A lysine on a loop of the target lay between a helix bearing a phenylalanine and a stretch that led into a greasy valine and leucine. The target was a bacterial 4'-phosphopantetheinyl transferase domain-containing protein, and the binder was a 65-residue minibinder. All structures and outcomes here were computed, so every verdict reflects a predicted interface and none a measured affinity.

Target sequence: MEILGVGTDIEIINSFRAKPYDGHKVLYNKIFSKAEISYCLNKNDSYASFAGKFCAKEAVIKAFKHTNLFDIISVEIINNANGEPEAFTNGNKLHCFLSISHTNDQALAFCVAYA

Starting design: MKAKISKEGWESMSPEERQLFIEALNVTEEEAERMAEEGAPVEVDILTPRILEIVKNAVGSYEIV

Folding the sequences together gives this model.
């Protein structure tokens, strides 16, 4: 296994609460897929979930900077049956380790791309 | 931070592009129209710096000053 890159991102959760999906649907659809939006809206703290997925998408982009540039919308973060985040582009699973965490105030993600 | 947009830039946007501009920069449609008519920079509020890239790629007709 060869490590190809690492990436991380941290975001303030209240930044997402201040621009809620209701009233900002065009913006959210430029950032998140329909599946990601549905997932986050079904969580108890929707905006911690949105901030977490945003951090994950950014961390993935940074970890994969050695490839073609990804748009944030083209990276999709889908949780598996165990609740673990996995990253996809165009329906294909990216080869990376991905972790998301948050406090009450901030979300963080970390990504390691491998070959 | 401040943004500005020309009258031509605003008028060339589709309704969806205008809605994205409004939502991403947290301005009202009235404020955006005034920005376009007056040409003066207006204070805006963005989610994160990535948002500026998304909006510029989608509409391409505004600038940060």
């Amino acid at each position: 296994m060869e490590i190809l890159g690492v990436g991380t991102d941290i975001e303030i959760i209240n930044s997402f609460r201040a621009k809620p999906y209701d009233g900002h649907k065009v913006l959210y659809n430029k950032i998140f897929s329909k599946a990601e939006i549905s997932y986050c809206l079904n969580k108890n703290d929707s905006y911690a979930s949105f901030a977490g997925k945003f951090c994950a998408k950014e961390a993935v982009i940074k970890a994969f900077k050695h490839t073609n540039l990804f748009d944030i919308i083209s990276v999709e973060i889908i949780n598996n049956a165990n609740g673990e985040p996995e990253a996809f582009t165009n329906g294909n699973k990216l080869h990376c380790f991905l972790s998301i965490s948050h406090t009450n105030d901030q979300a963080l993600a970390f990504c390691v791309a491998y070959a | 931070m401040k943004a500005k947009i020309s009258k031509e830039g605003w008028e060339s946007m589709s309704p969806e592009e205008r809605q994205l501009f409004i939502e991403a920069l947290n301005v009202t449609e009235e404020e955006a129209e005034r920005m376009a008519e007056e040409g003066a920079p207006v204070e805006v509020d963005i989610l994160t710096p990535r948002i500026l890239e998304i909006v510029k790629n989608a509409v391409g007709s505004y600038e940060i000053v």

That lysine, target K19, met the binder's loop residues D45 and L47. Binder helix 2 lay against target V26 and L27, while helix 4 reached from L27 and I31 across to F54, E58 and I72. Each variant was compared with the working design, the best one up to that point.

## Variant 1: N26E and I46Y

With N26E and I46Y together, the modelled interface deteriorated sharply. Both binder loop residues had only grazed target K19, with N26 also brushing target H24. The variant could not be placed reliably on the target, and neither enlarged side chain could be singled out as the cause.

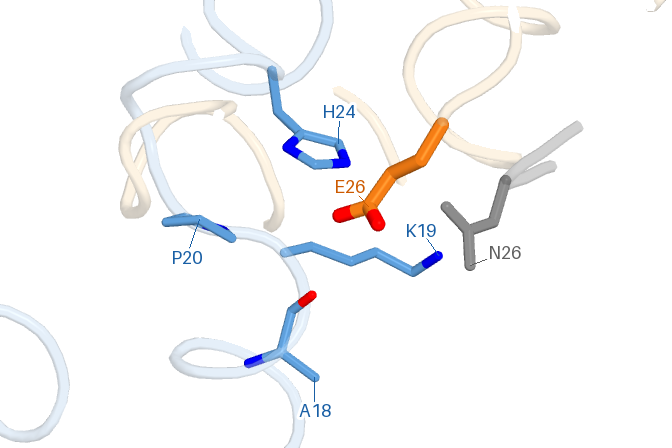
N26E laid onto the earlier design's pose near target K19 and H24, with the old side chain gray, the new one orange and target residues blue. The close-ups each come from a single predicted structure, whose polar contacts are dashed; only those that persist from model to model count as bonds in the text.

## Variant 2: L20D

L20D was expected to be a far weaker binder. The leucine, on binder helix 2, had nestled against target V26, L27 and K30, whereas the aspartate yielded no dependable pose. A short, charged side chain probably suited this largely greasy patch poorly, even with a lysine nearby.

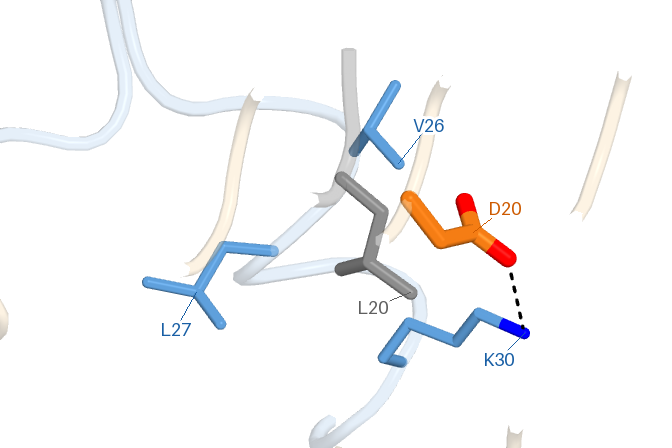
L20D beside target V26, L27 and K30.

## Variant 3: I51V

The modelled interface improved with I51V, which became the working design. On binder helix 4, isoleucine had touched target L27 and I31, and valine kept only L27. Elsewhere, binder E23 gained a hydrogen bond to the target K25 backbone, N26 settled against target K19, and R50 reached target I72. Removing a methyl group may have let the binder seat more closely.

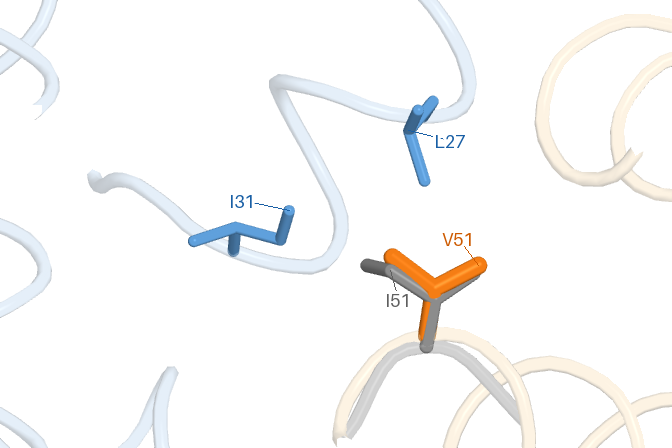
I51V beside target L27 and I31.

## Variant 4: Q19M and N26L

Pairing Q19M with N26L gave what was expected to be a much weaker binder. Methionine on helix 2 still rested on target V26, and leucine in the loop still rested on target K19. However, binder D45 lost its salt bridge to K19, and binder I54 left target K30. The added hydrophobicity bought no new partners, though the loss could not be assigned to either swap.

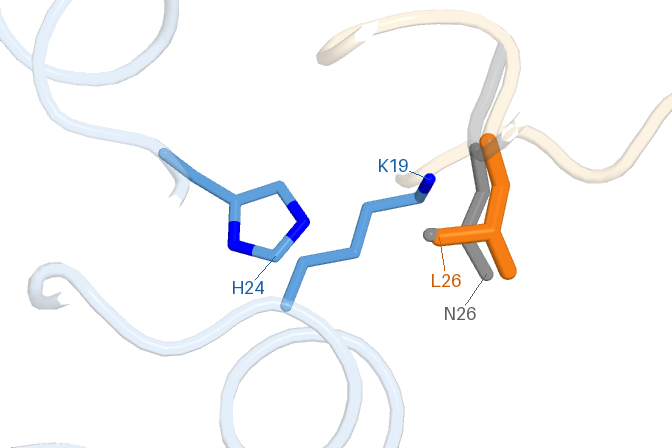
N26L beside target K19 and H24.

## Variant 5: R50H

R50H made the modelled interface deteriorate. The arginine on binder helix 4 had lain against target F54 and I72 while forming a salt bridge with target E58. Histidine kept I72 and hydrogen-bonded to E58, but gave up F54 and the salt bridge. Arginine's reach and positive charge seemed the better match for an acid flanked by hydrophobic residues.

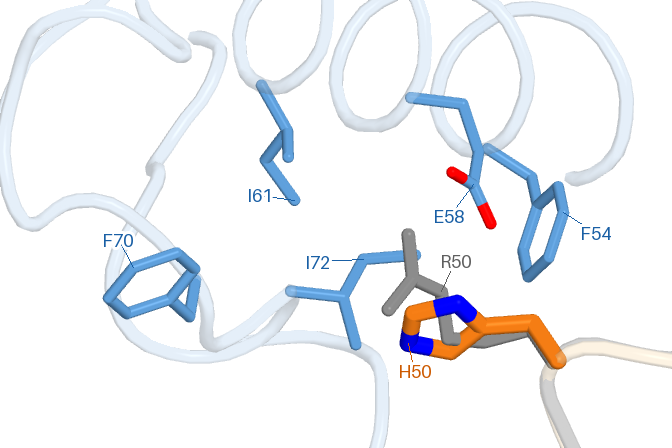
R50H among target F54, E58, I61 and I72.

## Variant 6: N26E

On its own, N26E was expected to be a far weaker binder. The asparagine had rested against target K19, but with glutamate no trustworthy pose emerged. An acid beside a lysine looked attractive on paper, so the longer side chain may have been the difficulty. This swap sufficed for a large loss without I46Y.

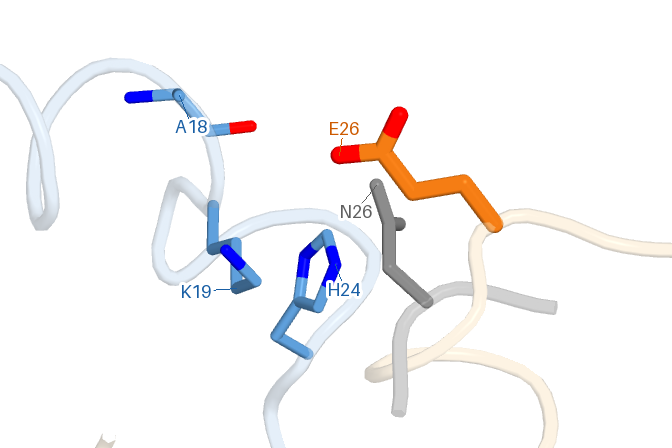
N26E laid onto the earlier design's pose near target A18, K19 and H24.

## Variant 7: L20V

The modelled interface deteriorated with L20V. Valine retained target V26 but fell short of L27 and K30, which leucine had reached. Binder N26 gained a hydrogen bond to target H24, while D45 lost its backbone hydrogen bond with target K19 and V51 left target L27. Being hydrophobic was apparently not enough without leucine's reach.

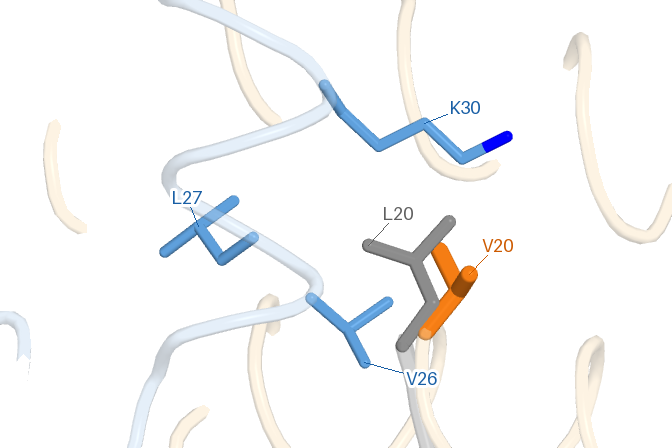
L20V beside target V26, L27 and K30.

## Variant 8: L20M

L20M was expected to bind far more weakly. Leucine's hold on target V26, L27 and K30 gave way to a complex too uncertain to interpret. The patch may have preferred a branched side chain to flexible methionine, but no contacts were available to explain so large a loss from so mild a swap.

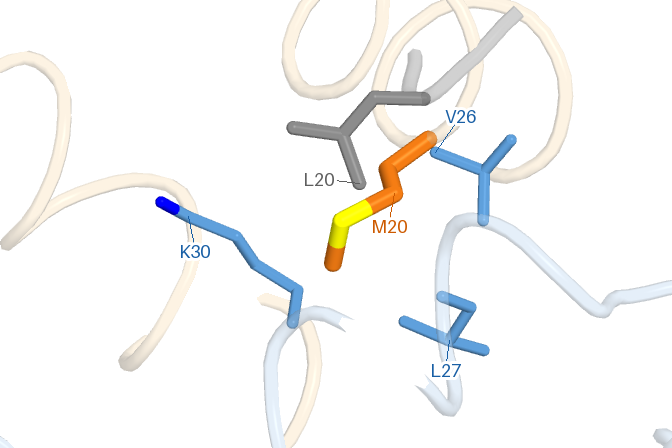
L20M beside target V26, L27 and K30.

## Variant 9: E23V

With E23V, the modelled interface deteriorated severely. The glutamate on binder helix 2 had lain against target H24 and V26 and hydrogen-bonded to the backbone of K25, V26 and L27. A carboxylate is well suited to capping exposed amides at the start of a helix. Valine's side chain could accept no such bonds, which probably explained why no reliable pose was found.

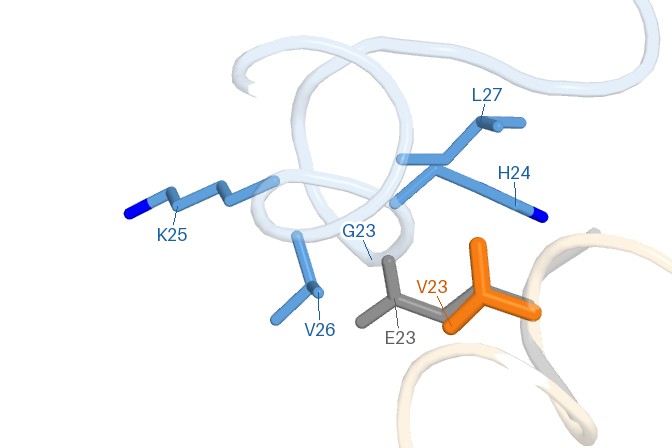
E23V laid onto the earlier design's pose along target G23 to L27.

## Variant 10: N26D

N26D was expected to be a stronger binder and was carried forward. Aspartate kept asparagine's contact with target K19, adding a salt bridge to it and a hydrogen bond to target H24, although binder D45 lost its own salt bridge to the lysine. Given the result with glutamate, the charge seemed useful only on a short side chain.

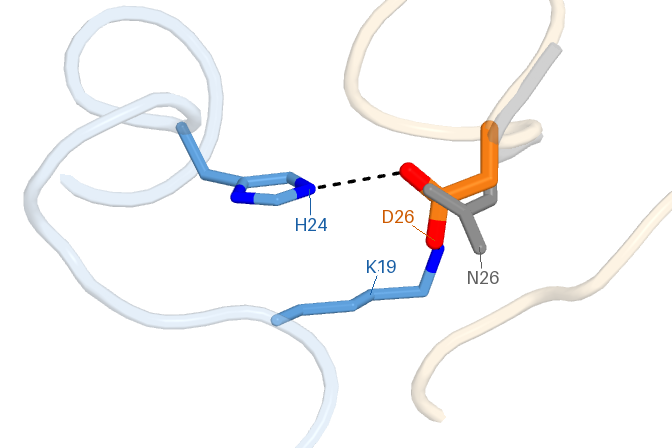
N26D beside target K19 and H24.

## Variant 11: A40R and Y62I

After A40R and Y62I, the modelled interface improved, and both swaps entered the working design. Neither binder loop position touched the target consistently, before or after. Binder E23 gained contact with target G23 and binder A24 made a backbone hydrogen bond with target K19, while binder I54 lost contact with target I31. The effect was presumably indirect, and neither swap could be credited alone.

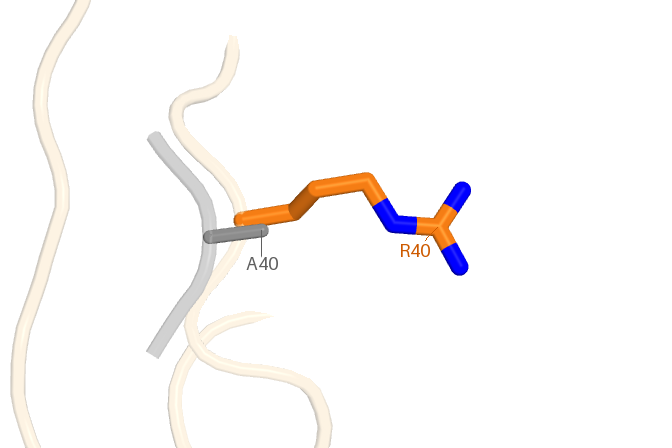
A40R, with no target residue close enough to be drawn.

## Variant 12: E23D

E23D gave a design expected to be a weaker binder. Aspartate preserved the hydrogen bonds to the backbone of target K25, V26 and L27 and still touched H24, but traded packing against target G23 and V26 for L27. Binder A24 also lost its bond with target K19. Glutamate's extra length apparently placed the carboxylate with less disturbance to its neighbours.

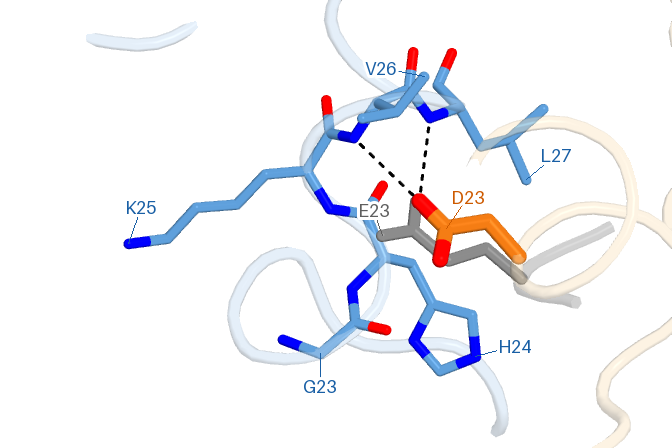
E23D along target G23 to L27.

## Variant 13: T48S

T48S left the modelled interface essentially unchanged, and the working design kept threonine. This binder loop residue had leaned on target F54, which serine only skimmed. The threonine methyl group therefore seemed to contribute little.

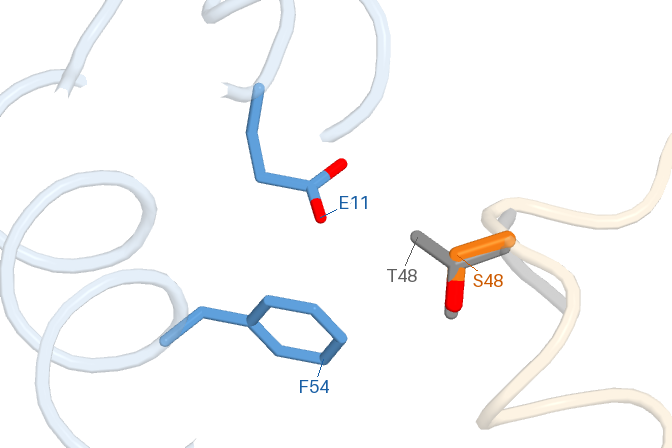
T48S near target E11 and F54.

## Variant 14: L20F

The modelled interface deteriorated when L20F was introduced. Phenylalanine reached target V26, L27 and K30 just as leucine had. Yet binder E23 lost target G23, A24 lost its bond with target K19, and I54 left target K30. The bulkier ring may have nudged the surrounding binder away.

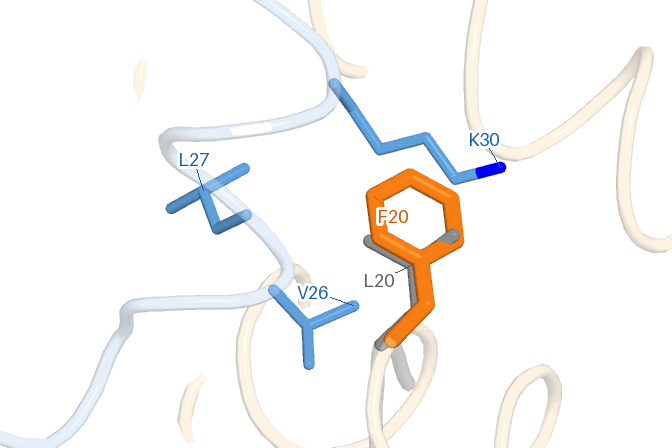
L20F beside target V26, L27 and K30.

## Variant 15: L47F

L47F was expected to be a much weaker binder. From its binder loop, leucine had sat against target S15, F16 and K19, and phenylalanine extended this to L27, Y28 and I31. Binder V51 shifted from target L27 to I31 and F54, while T48 lost target F54 and R50 lost target I72. The ring touched more of the target, but seemingly at the cost of displacing helix 4.

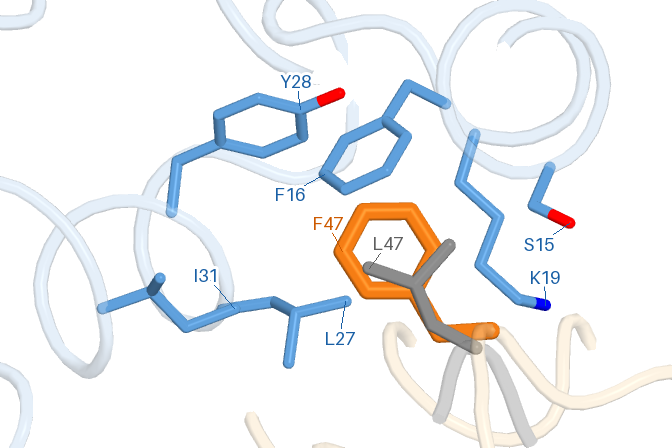
L47F among target S15, F16, K19, L27, Y28 and I31.

## Variant 16: D26N and L47I

Combining D26N with L47I made the modelled interface deteriorate steeply. Asparagine still touched target K19 but lost the salt bridge and the contacts with target H24, while isoleucine kept target S15, F16 and K19. Binder D45 regained its salt bridge to K19, and V51 picked up target I31 and F54. Meanwhile A24 lost its bond with K19, T48 left F54 and R50 left target I72. Undoing N26D probably contributed, but isoleucine's share could not be separated.

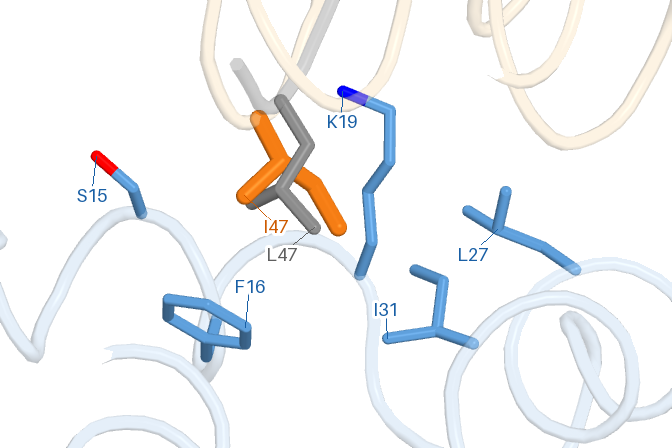
L47I among target S15, F16, K19, L27 and I31.

## What the predictions favored

The best design was variant 11, carrying I51V, N26D, A40R and Y62I. Its interface was confidently modelled, and it was expected to be a far stronger binder than the start.

Final design: MKAKISKEGWESMSPEERQLFIEALDVTEEEAERMAEEGRPVEVDILTPRVLEIVKNAVGSIEIV

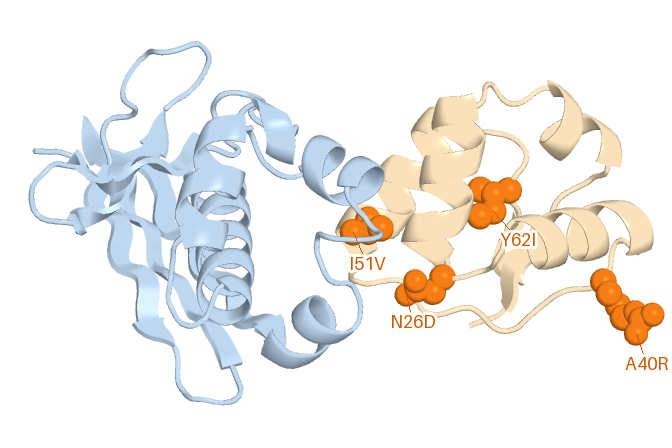
The final complex, with the target pale blue, the binder pale orange and side chains that differ from the start as orange spheres.

Along target K25 to L27, the predictions favored glutamate at binder position 23 to engage the backbone, with aspartate a poorer substitute and valine far worse. The neighbouring patch of target V26, L27 and K30 wanted leucine at binder position 20, where charged, smaller, unbranched and aromatic replacements all fared worse. Target K19 and H24 were best served by a short acid at binder position 26.

On the other side of the site, the predictions favored leucine at binder position 47 against target S15, F16 and K19, arginine at 50 to pair with target E58, and valine over isoleucine at 51 against target L27. Binder position 48 tolerated serine as well as threonine. The swaps to avoid were those that removed the acid at 23 or the charge at 50, lengthened the side chain at 26 to glutamate, or put an aromatic ring at 20 or 47.